The nanobody in this design sits on a patch of CutA, a divalent-cation tolerance protein from Alphaproteobacteria, where a helix runs into a loop beside some beta strands. The surface mixes acidic side chains with prolines, aromatic rings and exposed backbone. All the structures and binding effects described here are computed predictions, with no experimental measurements behind them.

The target sequence is: MSDPVELHVACPDADTGLLIARAAVEARLAACGNVLRGVTSVFRWEAAVEEDGEALLVLKTVSSRTAALTRLIRDQHPYDLPAITWHEIAADEATARWLCDETTDPELPQTGTDGQAEPATDVPR

The starting nanobody is: QVQLQESGGGLVQPGGSLRLSCAASGFNAGLHQMSWVRQAPGEGREWVSDIRGIDGSTFYADSVKGRFTIARDNVKNTLYLLMDSLKSDDTAVYYCARLFYVGRSPSKVGYHWGQGTQVTVSS

Backbone model:
Amino acid sequence: MSDPVELHVACPDADTGLLIARAAVEARLAACGNVLRGVTSVFRWEAAVEEDGEALLVLKTVSSRTAALTRLIRDQHPYDLPAITWHEIAADEATARWLCDETTDPELPQTGTDGQAEPATDVPR
Amino acid sequence: QVQLQESGGGLVQPGGSLRLSCAASGFNAGLHQMSWVRQAPGEGREWVSDIRGIDGSTFYADSVKGRFTIARDNVKNTLYLLMDSLKSDDTAVYYCARLFYVGRSPSKVGYHWGQGTQVTVSS
């Protein structure tokens, strides 16, 4: 039995978030997606603390779909190392059923737990 | 592993036409911003054209607008540059590029490059 899951990933802008959300819902890997605009992110990169404007994509799905959803996100995401995180959530019965119904499709391709993709290491220029 | 392979370059007379191809592997080229960039001998790289991910919007440098057309075939995972009315100033190595953001944020952009294909327009 798959548990309800809320998955988070930051995007460079809202259009990217919408693109990924649409693809995830169309593929039945998420029941819905929310794109939060106006996010200010603080993080350490290459020994410096930086701030940037981003959008936050929130996807509701089930635990059995997180591997496939992660793969779809990595295929579309313009970051080479996007941080994709999730946690189990409680949901009322009607919502839990809806999440399962929208992410259950016997025709969806089975995606296994693949080995890691090698990071892009070519330097442009 | 992301790989881009250009082809279709060659020698052409002024006023002629060429079609460049860029075969992509290791990612879905229809979902990413893709570019053509060129480099003439002894010069820096000059942006030529972009095609955006899902909406497919196209953009062109002023120097090629109206003469060049960027296109893609998502079934073949291939990007094209259709070049018409070629001029000697178009002589360059043409590179296909995929834009990405380095790391986990939008603060730095990077490009995966192909090896390039030579276009020579003889006067």

Residues are numbered sequentially along each chain, without an antibody numbering scheme. At the start, the nanobody's third binding loop, CDR3, makes most of the contacts, lying along target residues Pro78 to Leu81 and reaching the strands. CDR1 rests on the target's Gln76. Each step mutates the running best and is compared with it.

What does P106K do to affinity? The binder's Pro106, in CDR3, rests against the target's Asp52, Glu54 and Tyr79. The mutation raises predicted affinity and enters the running best. Lys106 forms a salt bridge with target Asp52, hydrogen bonds to the backbone of Pro12 and Gly53, and lies against Pro12 and Tyr79. The pose shifts too: binder Ser107 meets target Trp45, while binder Lys108 loses its salt bridge to target Glu46. A long, positive side chain probably suits this acidic spot.

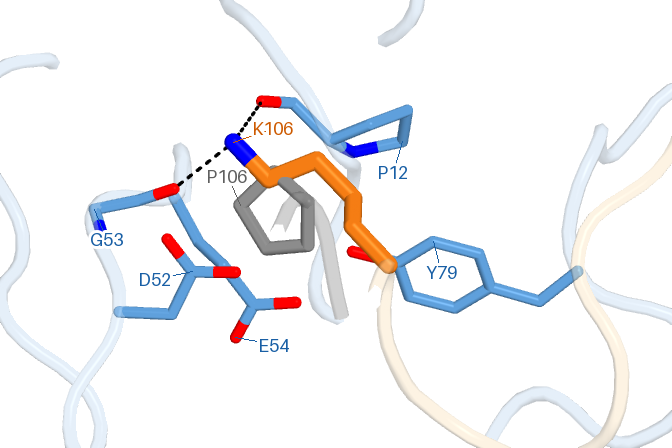
P106K with the old side chain in gray, the new one in orange, and target residues Pro12, Asp52, Gly53, Glu54 and Tyr79 in blue. Throughout, dashed lines are the polar contacts of just the one model drawn; the text goes by what most predictions agree on, which may be fewer bonds.

Does N28Q help or hurt? Asn28, in CDR1, only grazes the target's Gln76. Neither, by prediction, so Asn28 stays. Gln28 makes a hydrogen bond to that residue through its backbone, which suggests the longer side chain itself adds little.

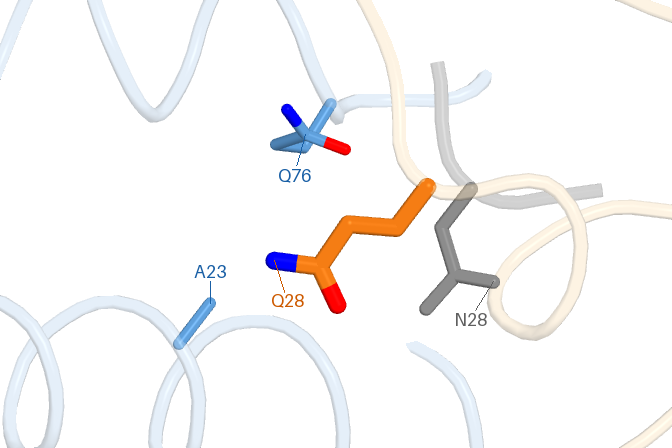
N28Q beside target residues Ala23 and Gln76.

Is V102I worth synthesizing for tighter binding? Val102, in CDR3, brushes the target's Trp45 and Asp80. Probably not, as predicted binding looks unchanged, and the valine stays. Isoleucine touches the same pair just as lightly, apparently finding no pocket for its extra carbon.

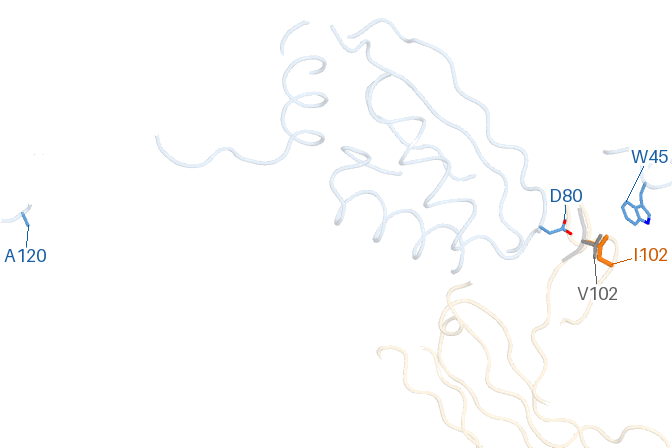
V102I with target residues Trp45, Asp80 and Ala120.

What is V109M likely to do to binding? Val109, in CDR3, has no lasting contact with the target. Likely nothing, according to the prediction, and the running best stands. Methionine finds no steady partner either.

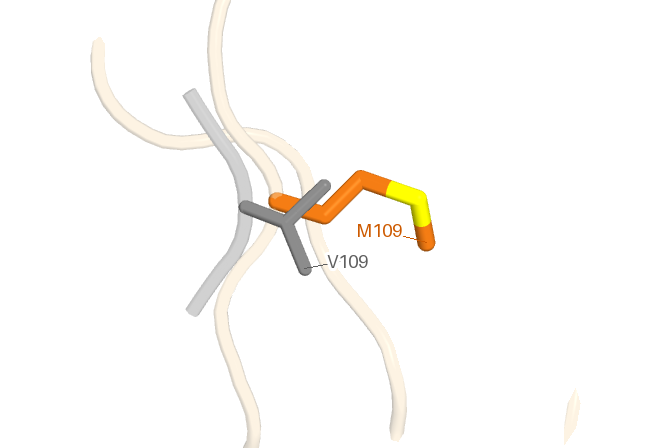
V109M, with no target residue near enough to draw.

What does H32F/G103P/K106T do to affinity? In CDR1, His32 hydrogen bonds to the target's Gln76 backbone and leans on its Pro78. In CDR3, the Gly103 backbone bonds to target Asp80 and Leu81, and Lys106 holds its network around target Asp52. Predicted affinity falls sharply, and the set is dropped. No reliable bound pose emerges. Proline lacks a backbone hydrogen bond donor and threonine cannot form a salt bridge, so both are plausible causes, but this step cannot separate the three mutations.

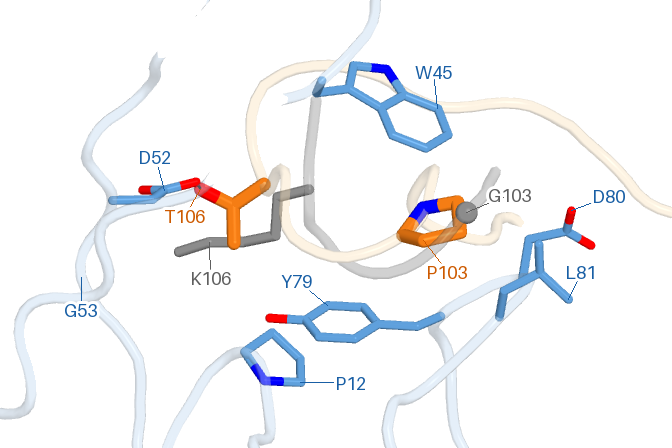
K106T and G103P among target residues Pro12, Asp52, Tyr79, Asp80 and Leu81.

Does G110Y help or hurt? Gly110, in CDR3, skims Ala120 and Thr121 in the target's tail. It hurts predicted binding, so glycine stays. The variant cannot be placed with confidence, perhaps because the loop needs glycine's flexibility or has no room for a ring.

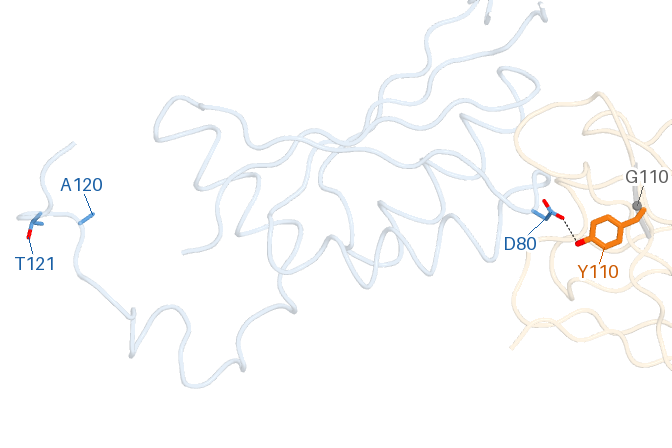
G110Y near target residues Asp80, Ala120 and Thr121.

Would I54S be worth making for a tighter grip? Ile54, in CDR2, sits against Asp15 and Leu19 on a target helix. Probably not: computed binding is about the same, and Ile54 remains. Serine keeps the contact with target Asp15 and gives up Leu19, so that hydrophobic touch seems to count for little from this position.

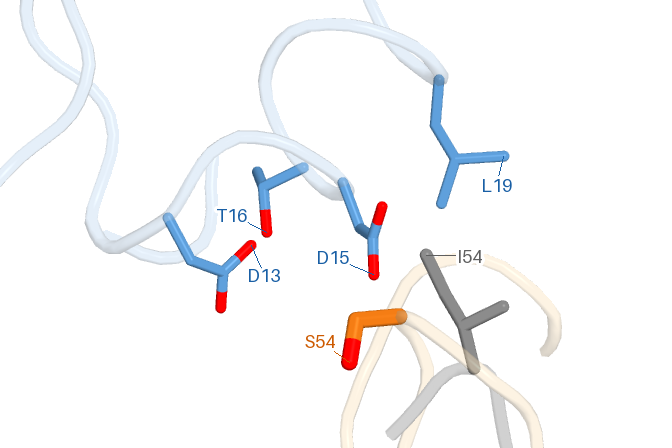
I54S facing target residues Asp13, Asp15, Thr16 and Leu19.

What is G26Y/R52Y/Y101T/G110L likely to do? Gly26 in CDR1 grazes target Asp75, Arg52 in CDR2 lies near the like charge of target Arg125, and Gly110 in CDR3 skims the target's tail. Also in CDR3, Tyr101 pairs backbones with target Pro78 and Asp80 and presses on Pro78 and Tyr79. The set is predicted to diminish binding greatly and is discarded. There is no trustworthy pose to inspect. Losing the Tyr101 ring and crowding position 110 could both contribute, though neither is isolated here.

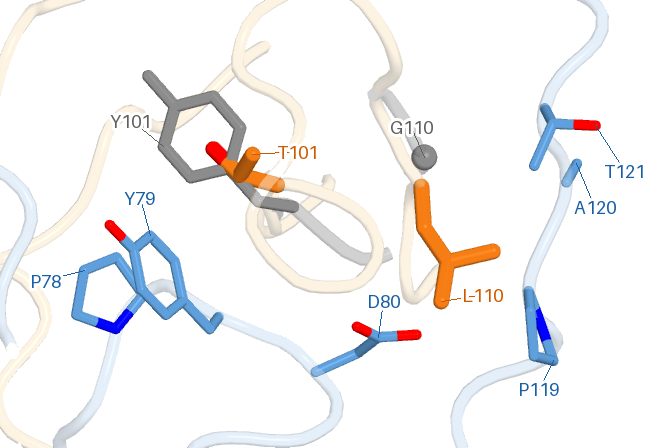
Y101T and G110L with target residues Pro78, Tyr79, Asp80, Ala120 and Thr121.

How does R104G change affinity? Arg104, in CDR3, lies against the target's Leu81 and hydrogen bonds to its backbone. It lowers predicted affinity by a wide margin, so arginine stays. The nanobody no longer settles into a convincing pose. Glycine removes the side chain and loosens the backbone, which may unseat this stretch of the loop.

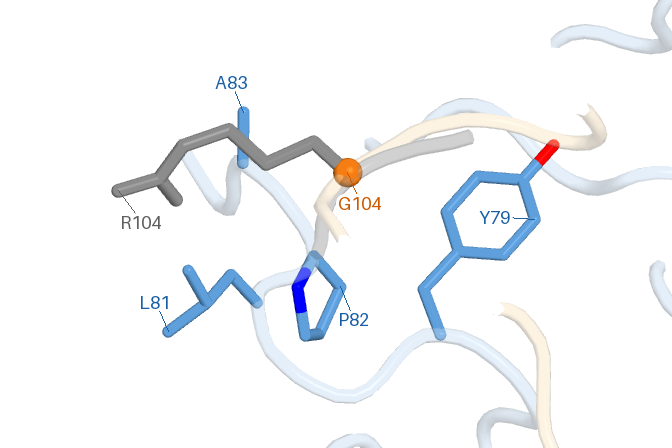
R104G beside target residues Tyr79, Leu81, Pro82 and Ala83.

Is H112Y a help or a hindrance? His112, at the end of CDR3, makes glancing contact with the target's Ala117 and Glu118. It is predicted to be neither and is not kept. Tyrosine brushes target Asp80 instead, apparently trading one marginal contact for another.

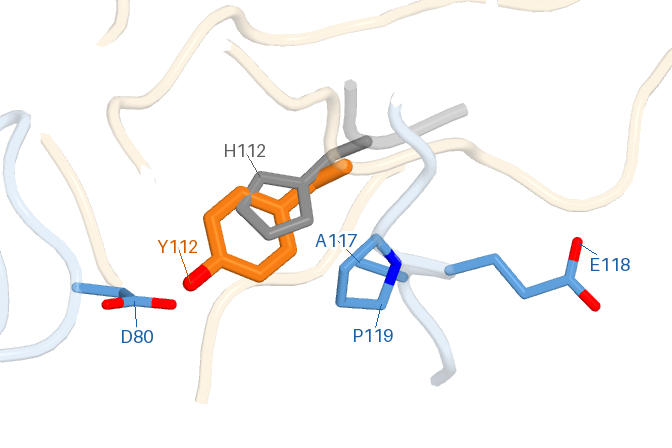
H112Y with target residues Asp80, Ala117, Glu118 and Pro119.

Is R104S worth synthesizing? This again replaces the CDR3 arginine that both packs against and bonds to target Leu81. No, it is expected to bind worse, and Arg104 stays. Serine preserves the hydrogen bond but loses the packing, while binder Lys106 gains packing against target Asp52. Together with the glycine result, this suggests that both the bond and arginine's long stem matter.

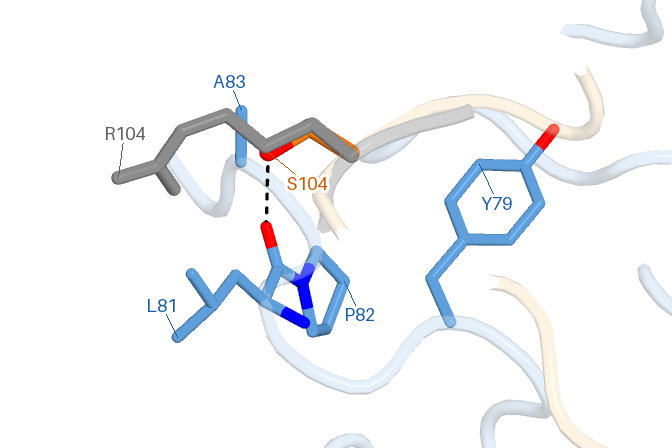
R104S beside target residues Tyr79, Leu81, Pro82 and Ala83.

What should we expect from R98N/Y101D/V102H/G103F, all in CDR3? Arg98 grazes target His77 and Pro78, and Val102 grazes target Trp45 and Asp80. The binder's Tyr101 and Gly103 make the backbone bonds to the target's Pro78 to Leu81 loop. Predicted binding is greatly diminished, and nothing is kept. No dependable pose is found. Aspartate would put negative charge near target Asp80, and phenylalanine may not fit where glycine did, but the blame cannot be divided.

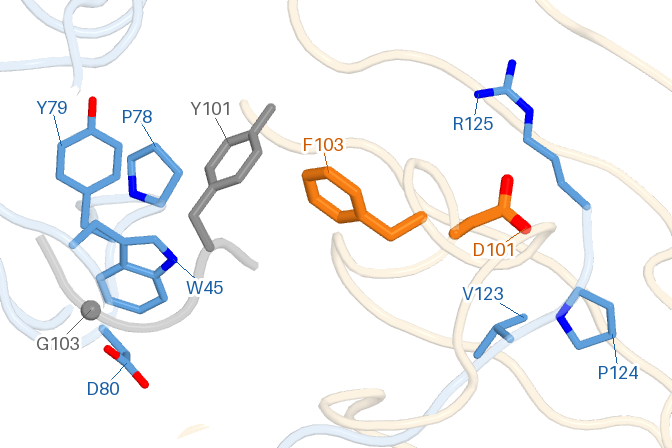
G103F and Y101D, laid onto the earlier design's pose, with target residues Trp45, Pro78, Tyr79 and Asp80.

What does L31I/H32F/S107R do to affinity? In CDR1, Leu31 touches target Leu19 and Gln76, while His32 bonds to the target's Gln76 backbone and leans on its Pro78. In CDR3, Ser107 touches target Trp45 and hydrogen bonds to Glu50. The trio raises predicted affinity and becomes the running best.

Arg107 stretches across target Phe43, Trp45 and Glu50, with a salt bridge to Glu50 and a hydrogen bond to the Glu51 backbone. Phe32 gives up histidine's hydrogen bond but nestles against target Gln76, His77 and Pro78, and Ile31 keeps contact with target Leu19. Arginine plausibly suits a patch that is both aromatic and acidic, though the credit belongs to the set. H32F is evidently tolerable here, which points suspicion at its earlier companions, G103P and K106T.

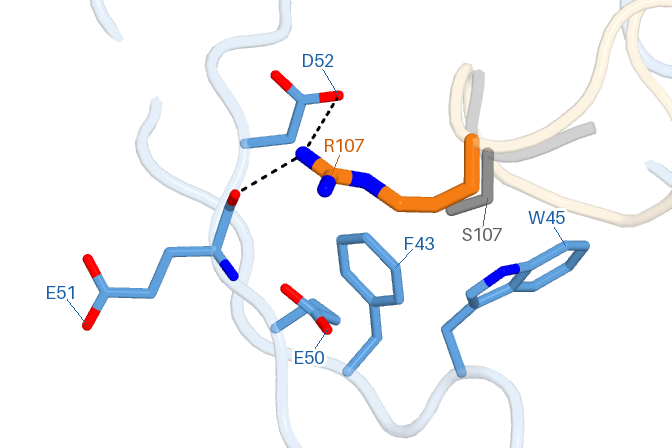
S107R with target residues Phe43, Trp45, Glu50, Glu51 and Asp52.

Does G30L help or hurt? Gly30, in CDR1, makes no steady contact with the target. It helps predicted binding and is carried forward. Leu30 reaches the target's Leu19, and the gain probably comes from covering more of that hydrophobic side chain on the helix.

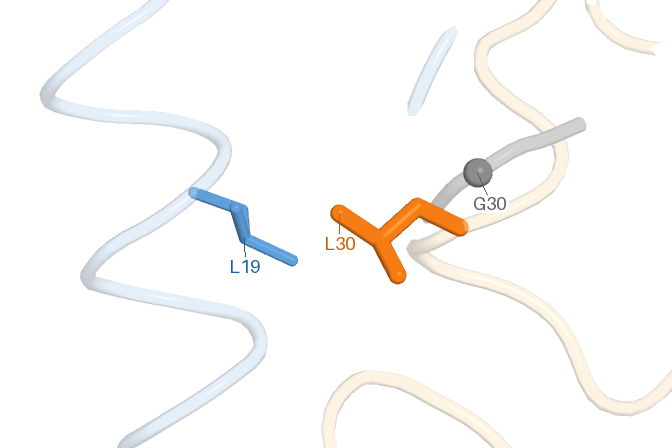
G30L next to target residue Leu19.

Does A29I/I54V/F100Y/V102I merit synthesis? Ala29 in CDR1 has no stable target contact, and Ile54 in CDR2 rests on target Asp15 and Leu19. In CDR3, Phe100 lies against target Asp80, and Val102 brushes target Trp45 and Asp80. Yes, it likely does: predicted binding improves, and all four mutations join the running best. Val54 and Tyr100 keep their predecessors' partners, Ile29 still has none, and Ile102 only grazes target Asp80. The contacts do not explain this gain.

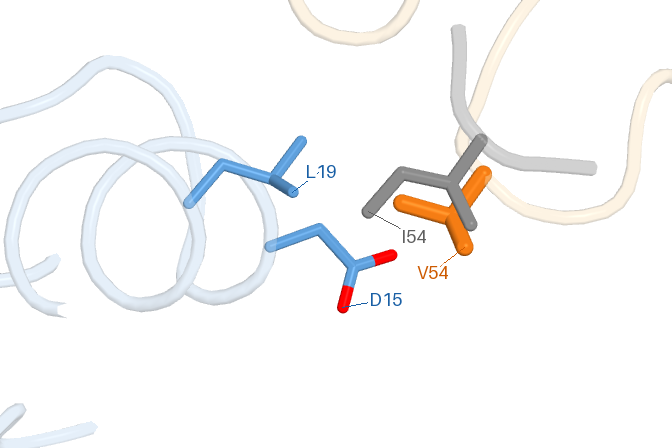
I54V facing target residues Asp15 and Leu19.

What is the reversal Y100F likely to do? Tyr100, in CDR3, lies against the target's Asp80. Likely nothing, as modelled binding holds level, so tyrosine stays. Phenylalanine makes the same contact, suggesting that the hydroxyl contributed little to the previous step.

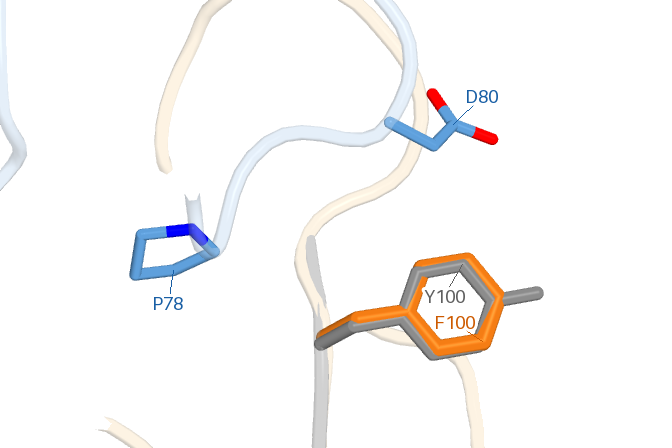
Y100F with target residues Pro78 and Asp80.

How does F27T/N28T/L30V/F32D, all in CDR1, affect affinity? Phe27 skims target Asp75 and Gln76, and the Asn28 backbone now bonds to that same Gln76. Leu30 covers target Leu19, and Phe32 sits on target Gln76, His77 and Pro78. The set lowers predicted affinity and is left behind.

Asp32 has no steady contact, and Thr28 loses the hydrogen bond, while Thr27 and Val30 keep the old partners. Binder Ile31, which had come to rest on target Gln76 and Pro78, leaves them and picks up Thr16. Swapping a well-packed ring for a charge is a plausible cause, but the other mutations may share in it.

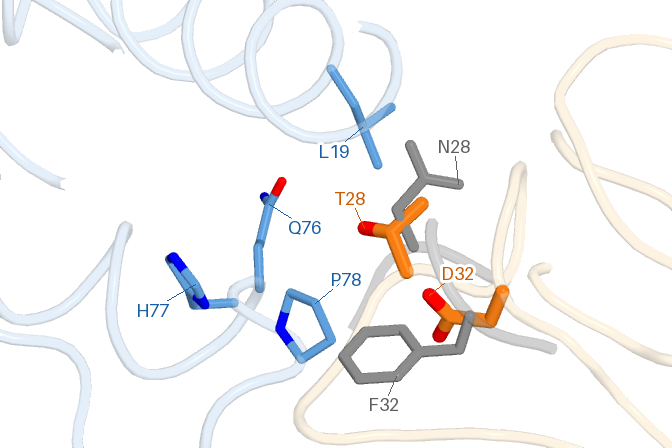
F32D and N28T with target residues Leu19, Gln76, His77 and Pro78.

Does F27D help or hurt? Phe27, in CDR1, only lightly touches the target's Asp75 and Gln76. It hurts predicted binding, and phenylalanine stays. Asp27 touches the same pair lightly, but neighboring binder residue Asn28 loses its backbone bond to target Gln76. The ring may support the shape of CDR1, and a negative charge near target Asp75 may add repulsion.

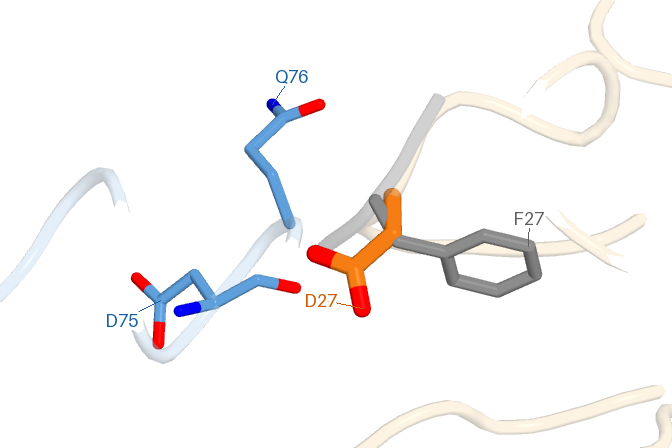
F27D beside target residues Asp75 and Gln76.

The best design overall carries A29I/G30L/L31I/H32F/I54V/F100Y/V102I/P106K/S107R. It is predicted to bind far better than the starting nanobody, with moderate confidence in the modelled interface.

Its sequence is: QVQLQESGGGLVQPGGSLRLSCAASGFNILIFQMSWVRQAPGEGREWVSDIRGVDGSTFYADSVKGRFTIARDNVKNTLYLLMDSLKSDDTAVYYCARLYYIGRSKRKVGYHWGQGTQVTVSS

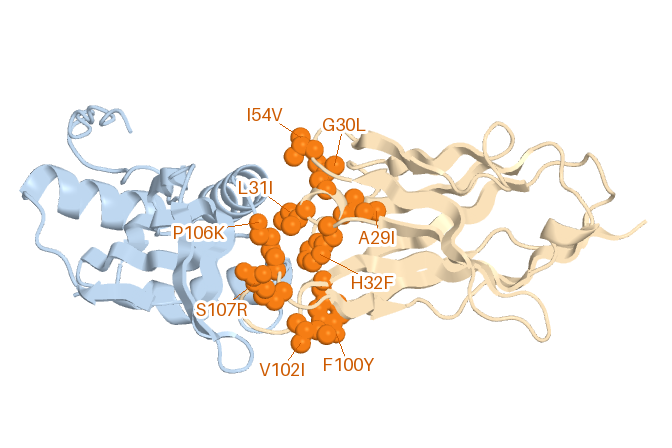
The whole final complex, with the target in pale blue, the binder in pale orange and side chains that differ from the start as orange spheres.

So what does CutA want from a binder? The predictions favor a CDR3 that pairs its backbone with the target's Pro78 to Leu81 loop, using tyrosine at binder position 101, glycine at 103 and a long arginine at 104. They also favor long, positive side chains facing the acidic strands: binder Lys106 at target Asp52, and binder Arg107 at target Glu50 and the neighboring aromatic rings. In CDR1, they favor hydrophobic side chains at 30 and 31 over target Leu19, and an aromatic ring at 32 against target Gln76 to Pro78. The evidence for binder positions 31, 32, 101, 103 and 107 comes only from grouped mutations and their contacts.

Binder positions 28, 54, 100, 102, 109 and 112 tolerate the single substitutions tried. The predictions argue against shortening Arg104, putting bulk at Gly110, disturbing Tyr101 or Gly103, and replacing the binder's aromatic rings with aspartate near this already acidic surface.